The target is the Plant O-methyltransferase dimerisation domain-containing protein from Actinomycetes.

Target sequence: MTFNLQATRDVVEIITGGWRAQALYTAVKLGLPDHVEAGRTTRSELAESAGVNEEGIQRLMRLLVAMGVFEGNGSTGYRNTEVSAALLDGPSPCATCACSTARSSTPPGDTPTTP

Starting minibinder sequence: SVLDEFVSEVSELAEKSGVSPEVVKRFEKHAEILKKLFEKDGDEELEELIEAPMDGYLGVLEIILANDDDD

A model of the two together, with the target as the first chain:
Amino acid sequence: MTFNLQATRDVVEIITGGWRAQALYTAVKLGLPDHVEAGRTTRSELAESAGVNEEGIQRLMRLLVAMGVFEGNGSTGYRNTEVSAALLDGPSPCATCACSTARSSTPPGDTPTTP
Amino acid sequence: SVLDEFVSEVSELAEKSGVSPEVVKRFEKHAEILKKLFEKDGDEELEELIEAPMDGYLGVLEIILANDDDD
């Protein structure tokens, strides 16, 4: 019986999933989405504002970018995505802003169909 | 191997940052499972799957180490 490559990948993803969850938790604990939103976007700026070493920030952010949580790089600056923006401090910050903007704009299905 | 180098780095950083022996032991058990899987089914795609998570976990440990310093 030949081995099952998909099952092997599934086990690897489960084991490494814990490390990815720890990385996300650490980013939230350090307030990285909020720092990026405030304009502190480079590796050294994030390390300074979070009070941690640059190498740790670089390694952490490389994983988060690979996960699609952030975009960019430490040299030119990281950017928030919809994923990291969901972690910004506040009561549903992106959802609230998006809902307010959407309510101000009529939803696509709210306009009468043209004959 | 890539896993052997990763385990060595984790052990070094964990010792320096004072992470509990229980956490290190649990990590080593997970690394043993990965090692057995790579012996049976290892390929470049599996190595790529662990590369970024390994970097991220090392980053977490380096951040713990920085926070362990005095004010």
């Amino acid at each position: 019986m030949t081995f099952n490559l998909q099952a092997t990948r599934d086990v690897v993803e489960i084991i490494t999933g814990g490390w990815r969850a720890q990385a996300l938790y650490t980013a939230v604990k350090l307030g990285l989405p909020d720092h990026v939103e405030a304009g502190r976007t480079t590796r050294s700026e994030l390390a300074e504002s979070a009070g941690v070493n640059e190498e740790g920030i670089q390694r952490l952010m490389r994983l988060l970018v690979a996960m699609g949580v952030f975009e960019g790089n430490g040299s030119t600056g990281y950017r928030n995505t919809e994923v990291s923006a969901a972690l910004l401090d506040g009561p549903s910050p992106c959802a609230t802003c998006a809902c307010s903007t959407a309510r101000s704009s009529t939803p696509p299905g709210d306009t009468p169909t043209t004959p | 191997s890539v896993l052997d180098e990763f385990v060595s780095e984790v052990s070094e950083l964990a010792e320096k940052s004072g992470v509990s022996p229980e956490v290190v032991k649990r990590f080593e058990k997970h690394a043993e499972i990965l090692k057995k899987l790579f012996e049976k089914d290892g390929d470049e795609e599996l190595e790529e799957l662990i590369e970024a998570p390994m970097d991220g976990y090392l980053g977490v440990l380096e951040i713990i180490l920085a926070n362990d310093d005095d004010d």

All structures and binding outcomes described here are computational predictions, and none has been measured experimentally.

The first step applies L34->A/L49->R/E62->A to the starting binder, which serves as the parent sequence until a variant betters it. Binder L34 lies against target V12, I15 and W19, L49 against target R9 and V12, and E62 forms a salt bridge with target R59 and a hydrogen bond to the backbone of target G56. The modelled interaction gets much weaker, and the binder has no reliable placement. Lost hydrophobic packing and a lost charge pair could both contribute.

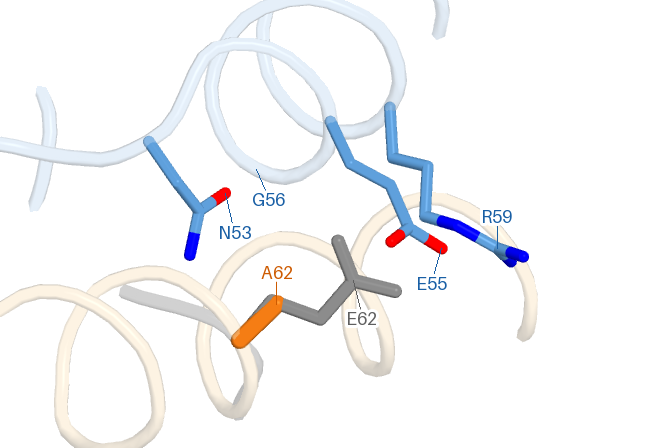
The E62->A site, with the old side chain in gray, the new one in orange and target N53, E55, G56 and R59 in blue. Throughout, dashed lines are the polar contacts of just the one model drawn; a bond that most other predictions lack is treated as absent in the text.

The next step, A52->T/L58->Q, alters the binder's third helix, where A52 grazes target L63 and A66 and L58 rests on target R59. The pair is predicted to improve binding and enters the parent sequence. Both new residues keep the same neighbours. Elsewhere, binder L46 gains target V12, while binder F6, E9 and P53 lose target W19, R59 and L63, respectively. Glutamine may suit the charged surroundings of an arginine better than leucine, but the contacts do not clearly explain the gain.

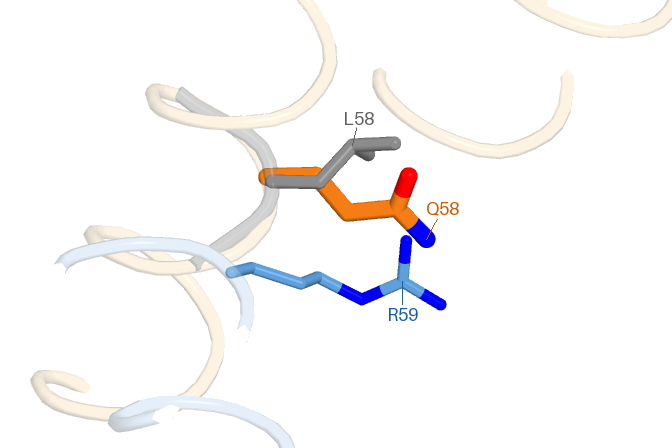
The L58->Q mutation beside target R59.

In L49->W/M54->W/E62->M, the residues replaced are a leucine touching target R9, V12 and E13, a methionine on target W19, and the glutamate paired with target R59. Predicted binding is greatly impaired, and no dependable complex emerges. The tryptophans may be too bulky for these sites, and methionine cannot supply the salt bridge.

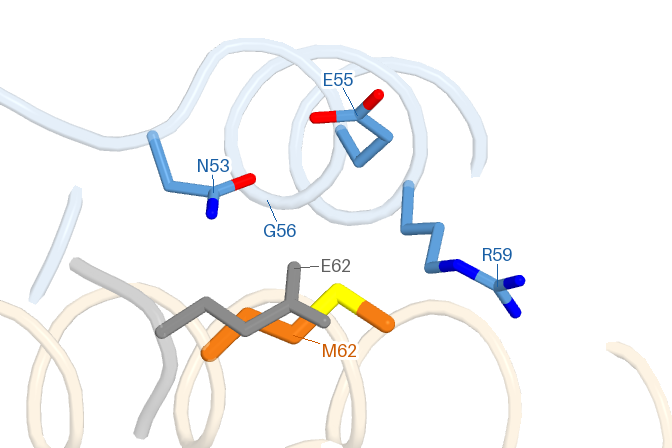
The E62->M site with target N53, E55, G56 and R59.

The mutations L49->R/I50->T affect adjacent binder residues: L49 covers target R9, V12 and E13, whereas I50 only brushes target V12. The modelled interaction gets weaker. Binder T50 now meets target T16 and binder T52 settles against target L63, but R49 gives up the leucine's packing and brings a positive charge near target R9. That loss and the repulsion probably outweigh the added contacts.

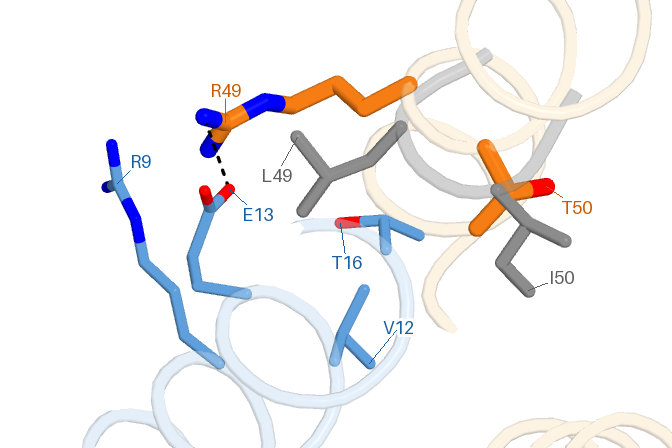
The L49->R/I50->T mutations with target R9, V12, E13 and T16.

With D41->F/E45->Y/P53->M, the changes span the second and third helices. In the parent sequence, D41 touches target F3 and L5, E45 forms a salt bridge with target R9, and P53 sits on target T16. This combination is predicted to impair binding severely, leaving the binder's position uncertain. Removing acidic groups near target R9 and replacing a compact, rigid proline are both plausible causes.

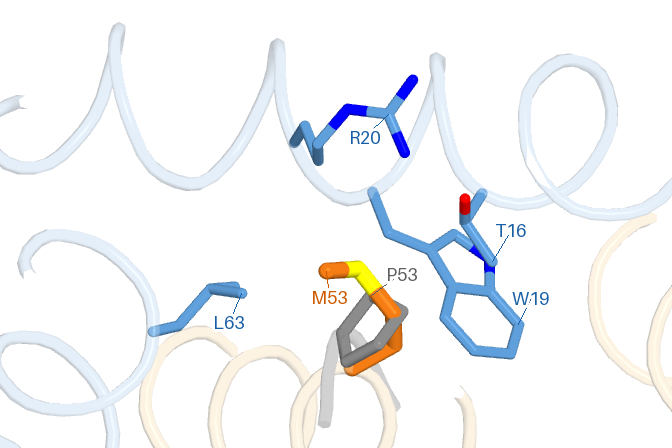
The P53->M site among target T16, W19, R20 and L63.

The following step is L34->Q/D41->A/A66->F. Binder L34 occupies the patch formed by target V12, I15 and W19, D41 contacts target F3 and L5, and A66 just reaches target V52 and N53. The modelled interaction becomes far weaker, with no trustworthy arrangement of the chains. A polar amide may be poorly accommodated on the hydrophobic patch, or phenylalanine may crowd the end of the third helix.

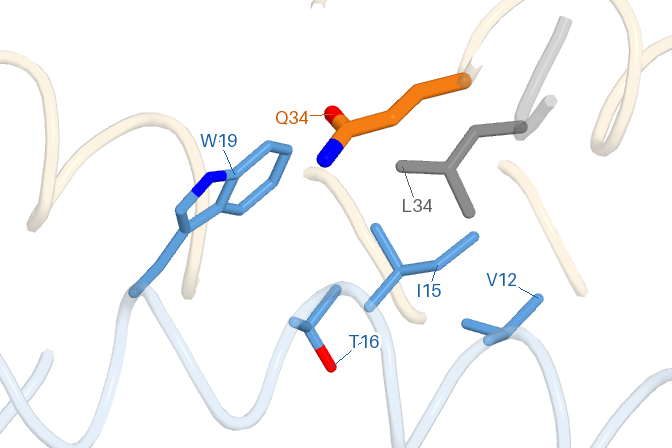
The L34->Q mutation facing target V12, I15, T16 and W19.

Both mutations in L49->A/I50->V shorten an aliphatic side chain, one lying across target R9, V12 and E13 and the other in marginal contact with target V12. They are predicted to impair binding. Although binder V50 fits against target V12, A49 only skims target V12 and T16. Since alanine adds no charge, the result suggests that the leucine's packing has value in itself, though position 50 changes too.

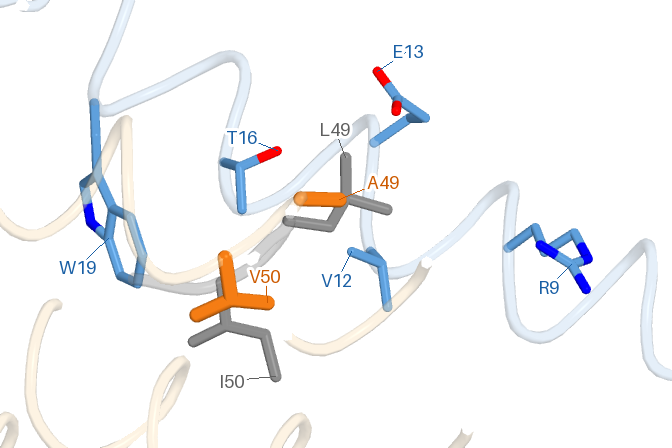
The L49->A/I50->V pair with target R9, V12, E13, T16 and W19.

In D41->N/T52->S/Q58->L, position 58 returns to its starting residue. Beforehand, binder D41 lies on target F3 and L5, T52 lightly touches target L63 and A66, and Q58 rests on target R59. The result is a weaker modelled interaction. Binder N41 shifts to hydrogen bond with target T8, S52 and L58 keep the same partners, and binder L46 loses target V12. Undoing the earlier mutations at 52 and 58 may be responsible, but the shift at 41 cannot be excluded.

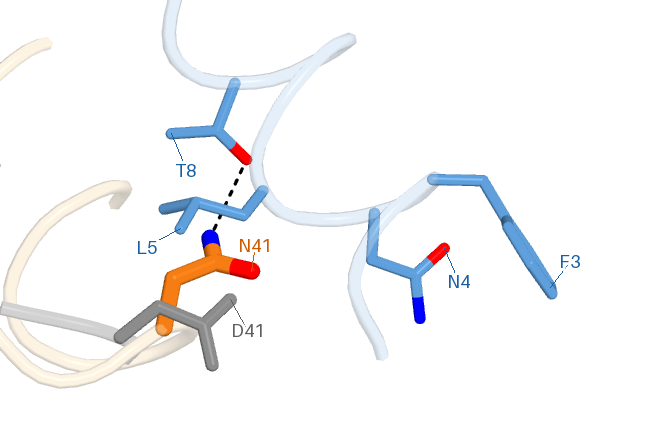
The D41->N site near target F3, N4, L5 and T8.

The step F27->Y/V60->A adds a hydroxyl to the binder ring lying against target W19 and trims the valine on target A23. Predicted binding falls sharply, and the binder can no longer be placed with confidence. Such small chemical changes suggest that at least one site needs a close nonpolar fit: a buried hydroxyl is costly without a partner, and alanine may leave a cavity.

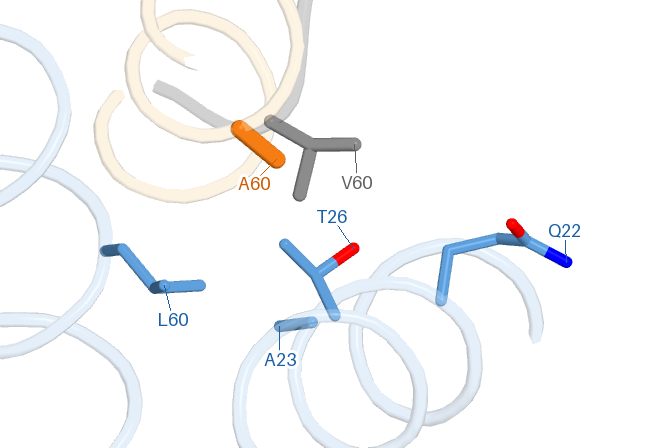
The V60->A variant laid onto the earlier design's pose, with target Q22, A23, T26 and L60.

Next comes H30->R/G56->N. Binder H30 leans on target I15, and binder G56 lies just within reach of target R59, L60 and L63. The modelled interaction gets much weaker and yields no reliable contacts. Glycine may allow a close approach between helices that asparagine obstructs, and the long, positive arginine may also fit poorly beside target I15.

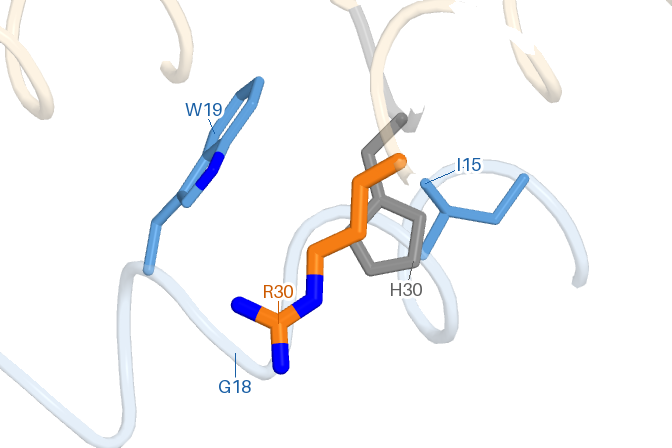
The H30->R mutation with target I15, G18 and W19.

The mutations L37->N/D41->M/L49->Y all face the target's N-terminal region, where L37 meets target T8 and V11, D41 meets target F3 and L5, and L49 meets target R9, V12 and E13. Together they are predicted to impair binding greatly, and the bound arrangement is unresolved. Exchanging the leucines for a short polar residue and a large aromatic one probably disrupts packing along this target helix.

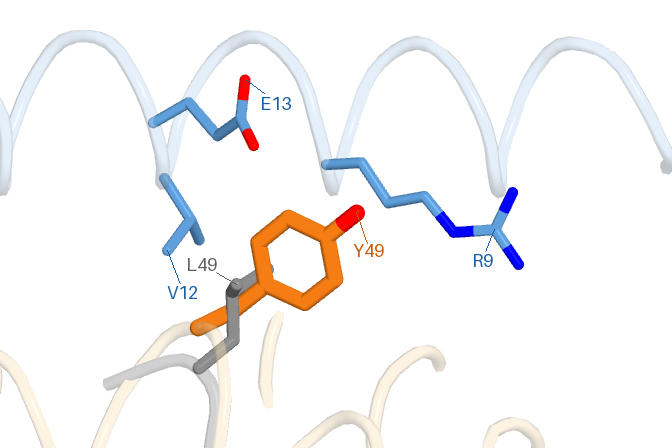
The L49->Y site beside target R9, V12 and E13.

In H30->E/L34->A/A66->S, the outgoing histidine touches target I15, the leucine spans target V12, I15 and W19, and the alanine grazes target V52 and N53. The modelled interaction gets stronger, and this variant becomes the parent sequence. Binder E30 lies against target I15 and W19 and hydrogen bonds to the tryptophan, while S66 contacts target N53. Binder A34 retains only a light touch on target I15, but binder A31 now reaches target W19. The smaller residue may let the second helix settle around the indole, whose NH can donate to glutamate. L34->A also appeared in the first step, so its effect either depends on context or was not the cause of that loss.

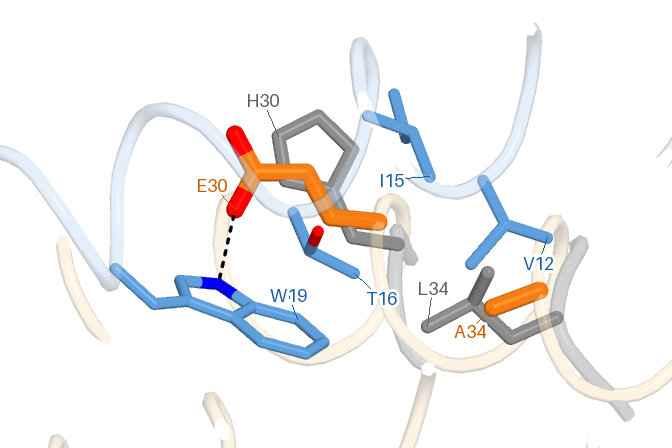
The H30->E/L34->A mutations with target V12, I15, T16 and W19.

The step S17->A/P53->Y/Q58->I changes a serine with no persistent target contact, the proline on target T16 and W19, and the glutamine on target R59. It is predicted to impair binding by a wide margin. Binder Y53 keeps the proline's partners and adds target E13, R20 and L63, hydrogen bonding to E13, while I58 stays on target R59 and A17 remains off the interface. However, binder L46 loses target T8 and L49 loses target R9. The tyrosine may gain its contacts by levering the start of the third helix away from the target.

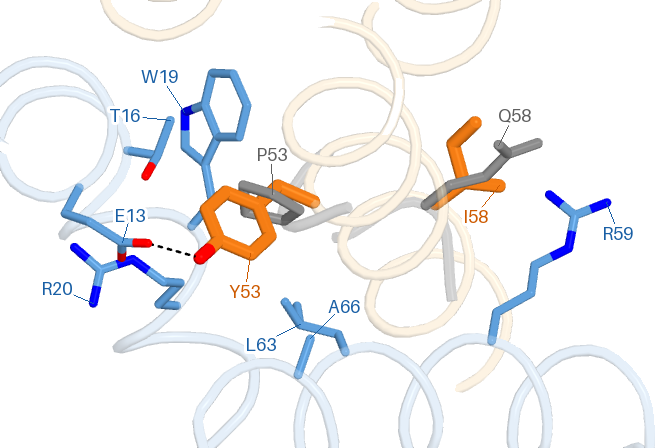
The P53->Y/Q58->I mutations with target E13, T16, W19, R20, R59 and L63.

With L49->R/P53->M/E62->N, all the changes fall in the third helix. Binder L49 contacts target R9, V12 and E13, P53 contacts target T16 and W19, and E62 pairs with target R59 and has a backbone hydrogen bond with target N53. A much weaker modelled interaction follows, without a well-defined complex. Repulsion from target R9, extra bulk at binder position 53 and the missing salt bridge could each play a part.

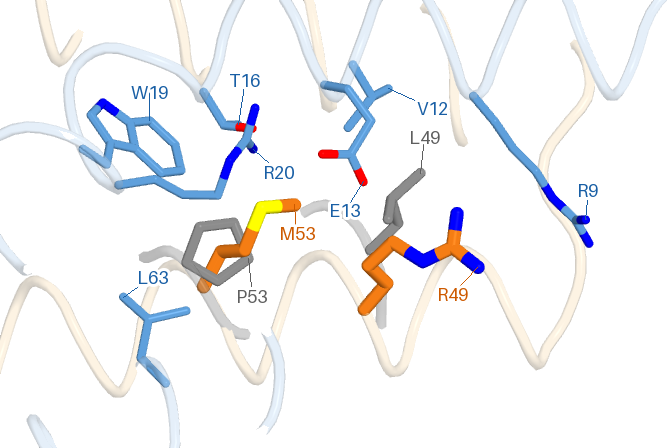
The L49->R/P53->M sites with target R9, V12, E13, T16, W19, R20 and L63.

The combination P53->S/Q58->H/E62->L replaces the proline on target T16 and W19, along with the glutamine and glutamate that engage target R59. Binding is predicted to weaken. Binder S53 hydrogen bonds to target R20, H58 to target R59, and S66 to the backbone of target N53. Binder L62 lies against target N53, E55 and G56 without a salt bridge, and binder L46 and L49 again lose target T8 and R9. The new hydrogen bonds apparently fail to compensate. As serine shares these packing losses with tyrosine, proline's shape may matter as well as its size.

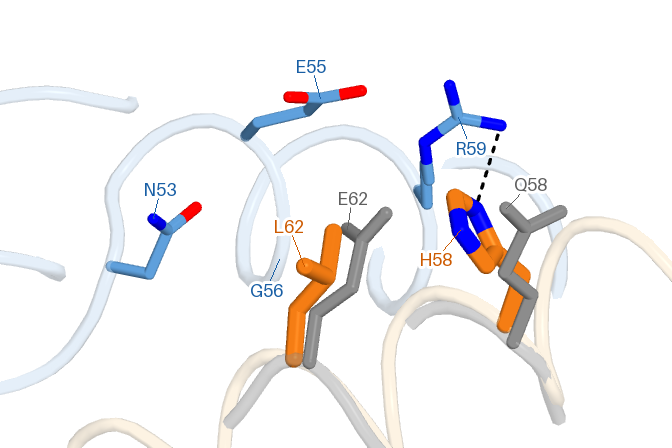
The Q58->H/E62->L mutations beside target N53, E55, G56 and R59.

In D41->S/D55->N/N67->Q, binder D41 starts in slight contact with target L5, D55 forms salt bridges with target R59 and R62, and N67 brushes target G51 and V52. The set is predicted to improve binding and is carried into the parent sequence. Binder S41 meets target F3, N55 hydrogen bonds to target R59, and Q67 lies against target V52. Binder K40, D43 and E45 also gain packing against target F3, L5 and R9, respectively, although I50 leaves target V12. Closer fit at both ends of the interface may outweigh the lost salt bridges.

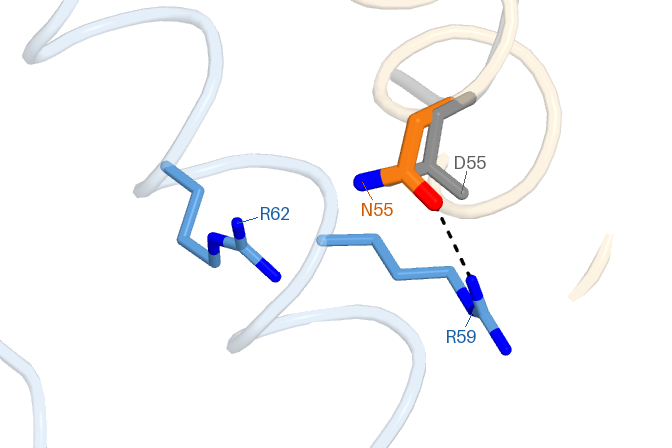
The D55->N mutation with target R59 and R62.

The step L46->F/M54->H puts rings in place of a leucine set against target T8, R9 and V12 and a methionine on target W19. The modelled interaction gets far weaker, and no convincing binding mode remains. Phenylalanine may not fit the leucine's space, and histidine is a more polar, less adaptable partner for tryptophan than methionine.

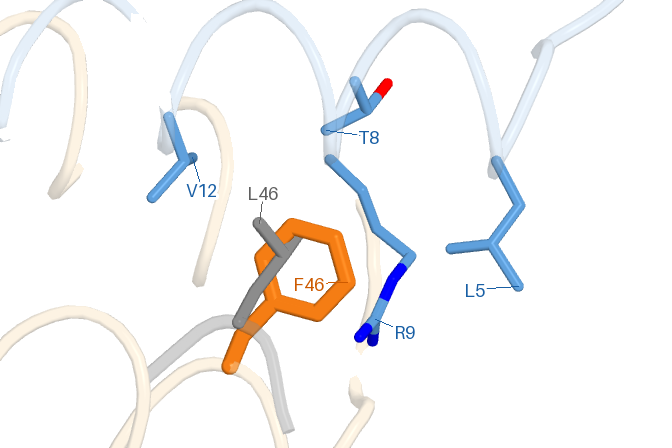
The L46->F site among target L5, T8, R9 and V12.

In L49->R/N55->D/E62->M, the leucine being replaced rests on target R9, the asparagine hydrogen bonds to target R59, and the glutamate engages both target R59 and the backbone of target G56. These mutations are predicted to impair binding. Binder D55 recovers its salt bridges with target R59 and R62, but M62 merely lies against target E55 and G56. Binder R49 again places like charges together at target R9, against which binder E45 no longer packs. The restored charge pairs seem insufficient to offset these costs.

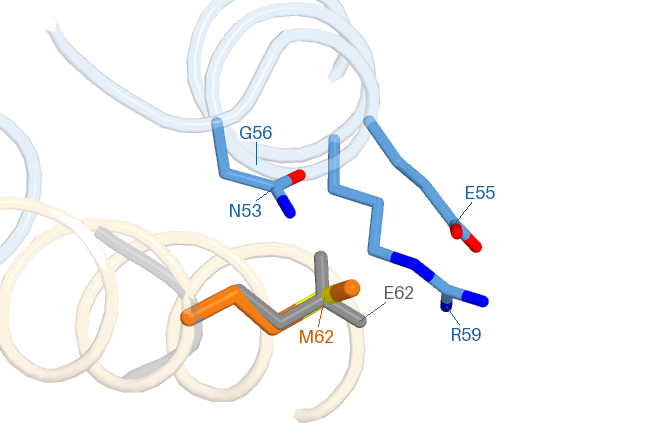
The E62->M mutation beside target N53, E55, G56 and R59.

The best design overall carries H30->E/L34->A/D41->S/A52->T/D55->N/L58->Q/A66->S/N67->Q. Its interface is confidently modelled, and its predicted binding is much stronger than that of the starting binder.

Final sequence: SVLDEFVSEVSELAEKSGVSPEVVKRFEKEAEIAKKLFEKSGDEELEELIETPMNGYQGVLEIILSQDDDD

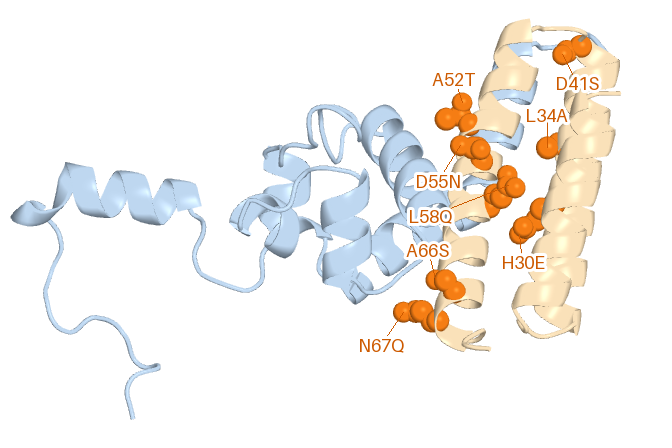
The whole final complex, with the target in pale blue, the binder in pale orange and side chains that differ from the start as orange spheres.

The predictions favor a binder with closely fitted nonpolar side chains along the target's helices, although mutations were always made in groups and individual preferences remain inferences. Binder leucines 37, 46 and 49 cover the stretch from target T8 to V12. Target W19 is surrounded by binder F27, A31, P53, M54 and Y57, with E30 accepting a hydrogen bond and a small residue at 34 accompanying it. Binder V60 covers target A23, and I63 fills the site lined by target T26, L30, V52, G56, I57 and L60.

Around this core, the predictions favor polar residues: binder acids at 43 and 45 for target R9, amides at 55 and 58 with glutamate at 62 for target R59, and S41, S66 and Q67 at the ends of the interface. They disfavor variants that put arginine at binder position 49, remove the glutamate at 62, replace the proline at 53, or introduce large aromatic rings at 46, 49 or 54. Extra local contacts do not appear to help predicted binding when they come at the expense of packing along the target's first helix.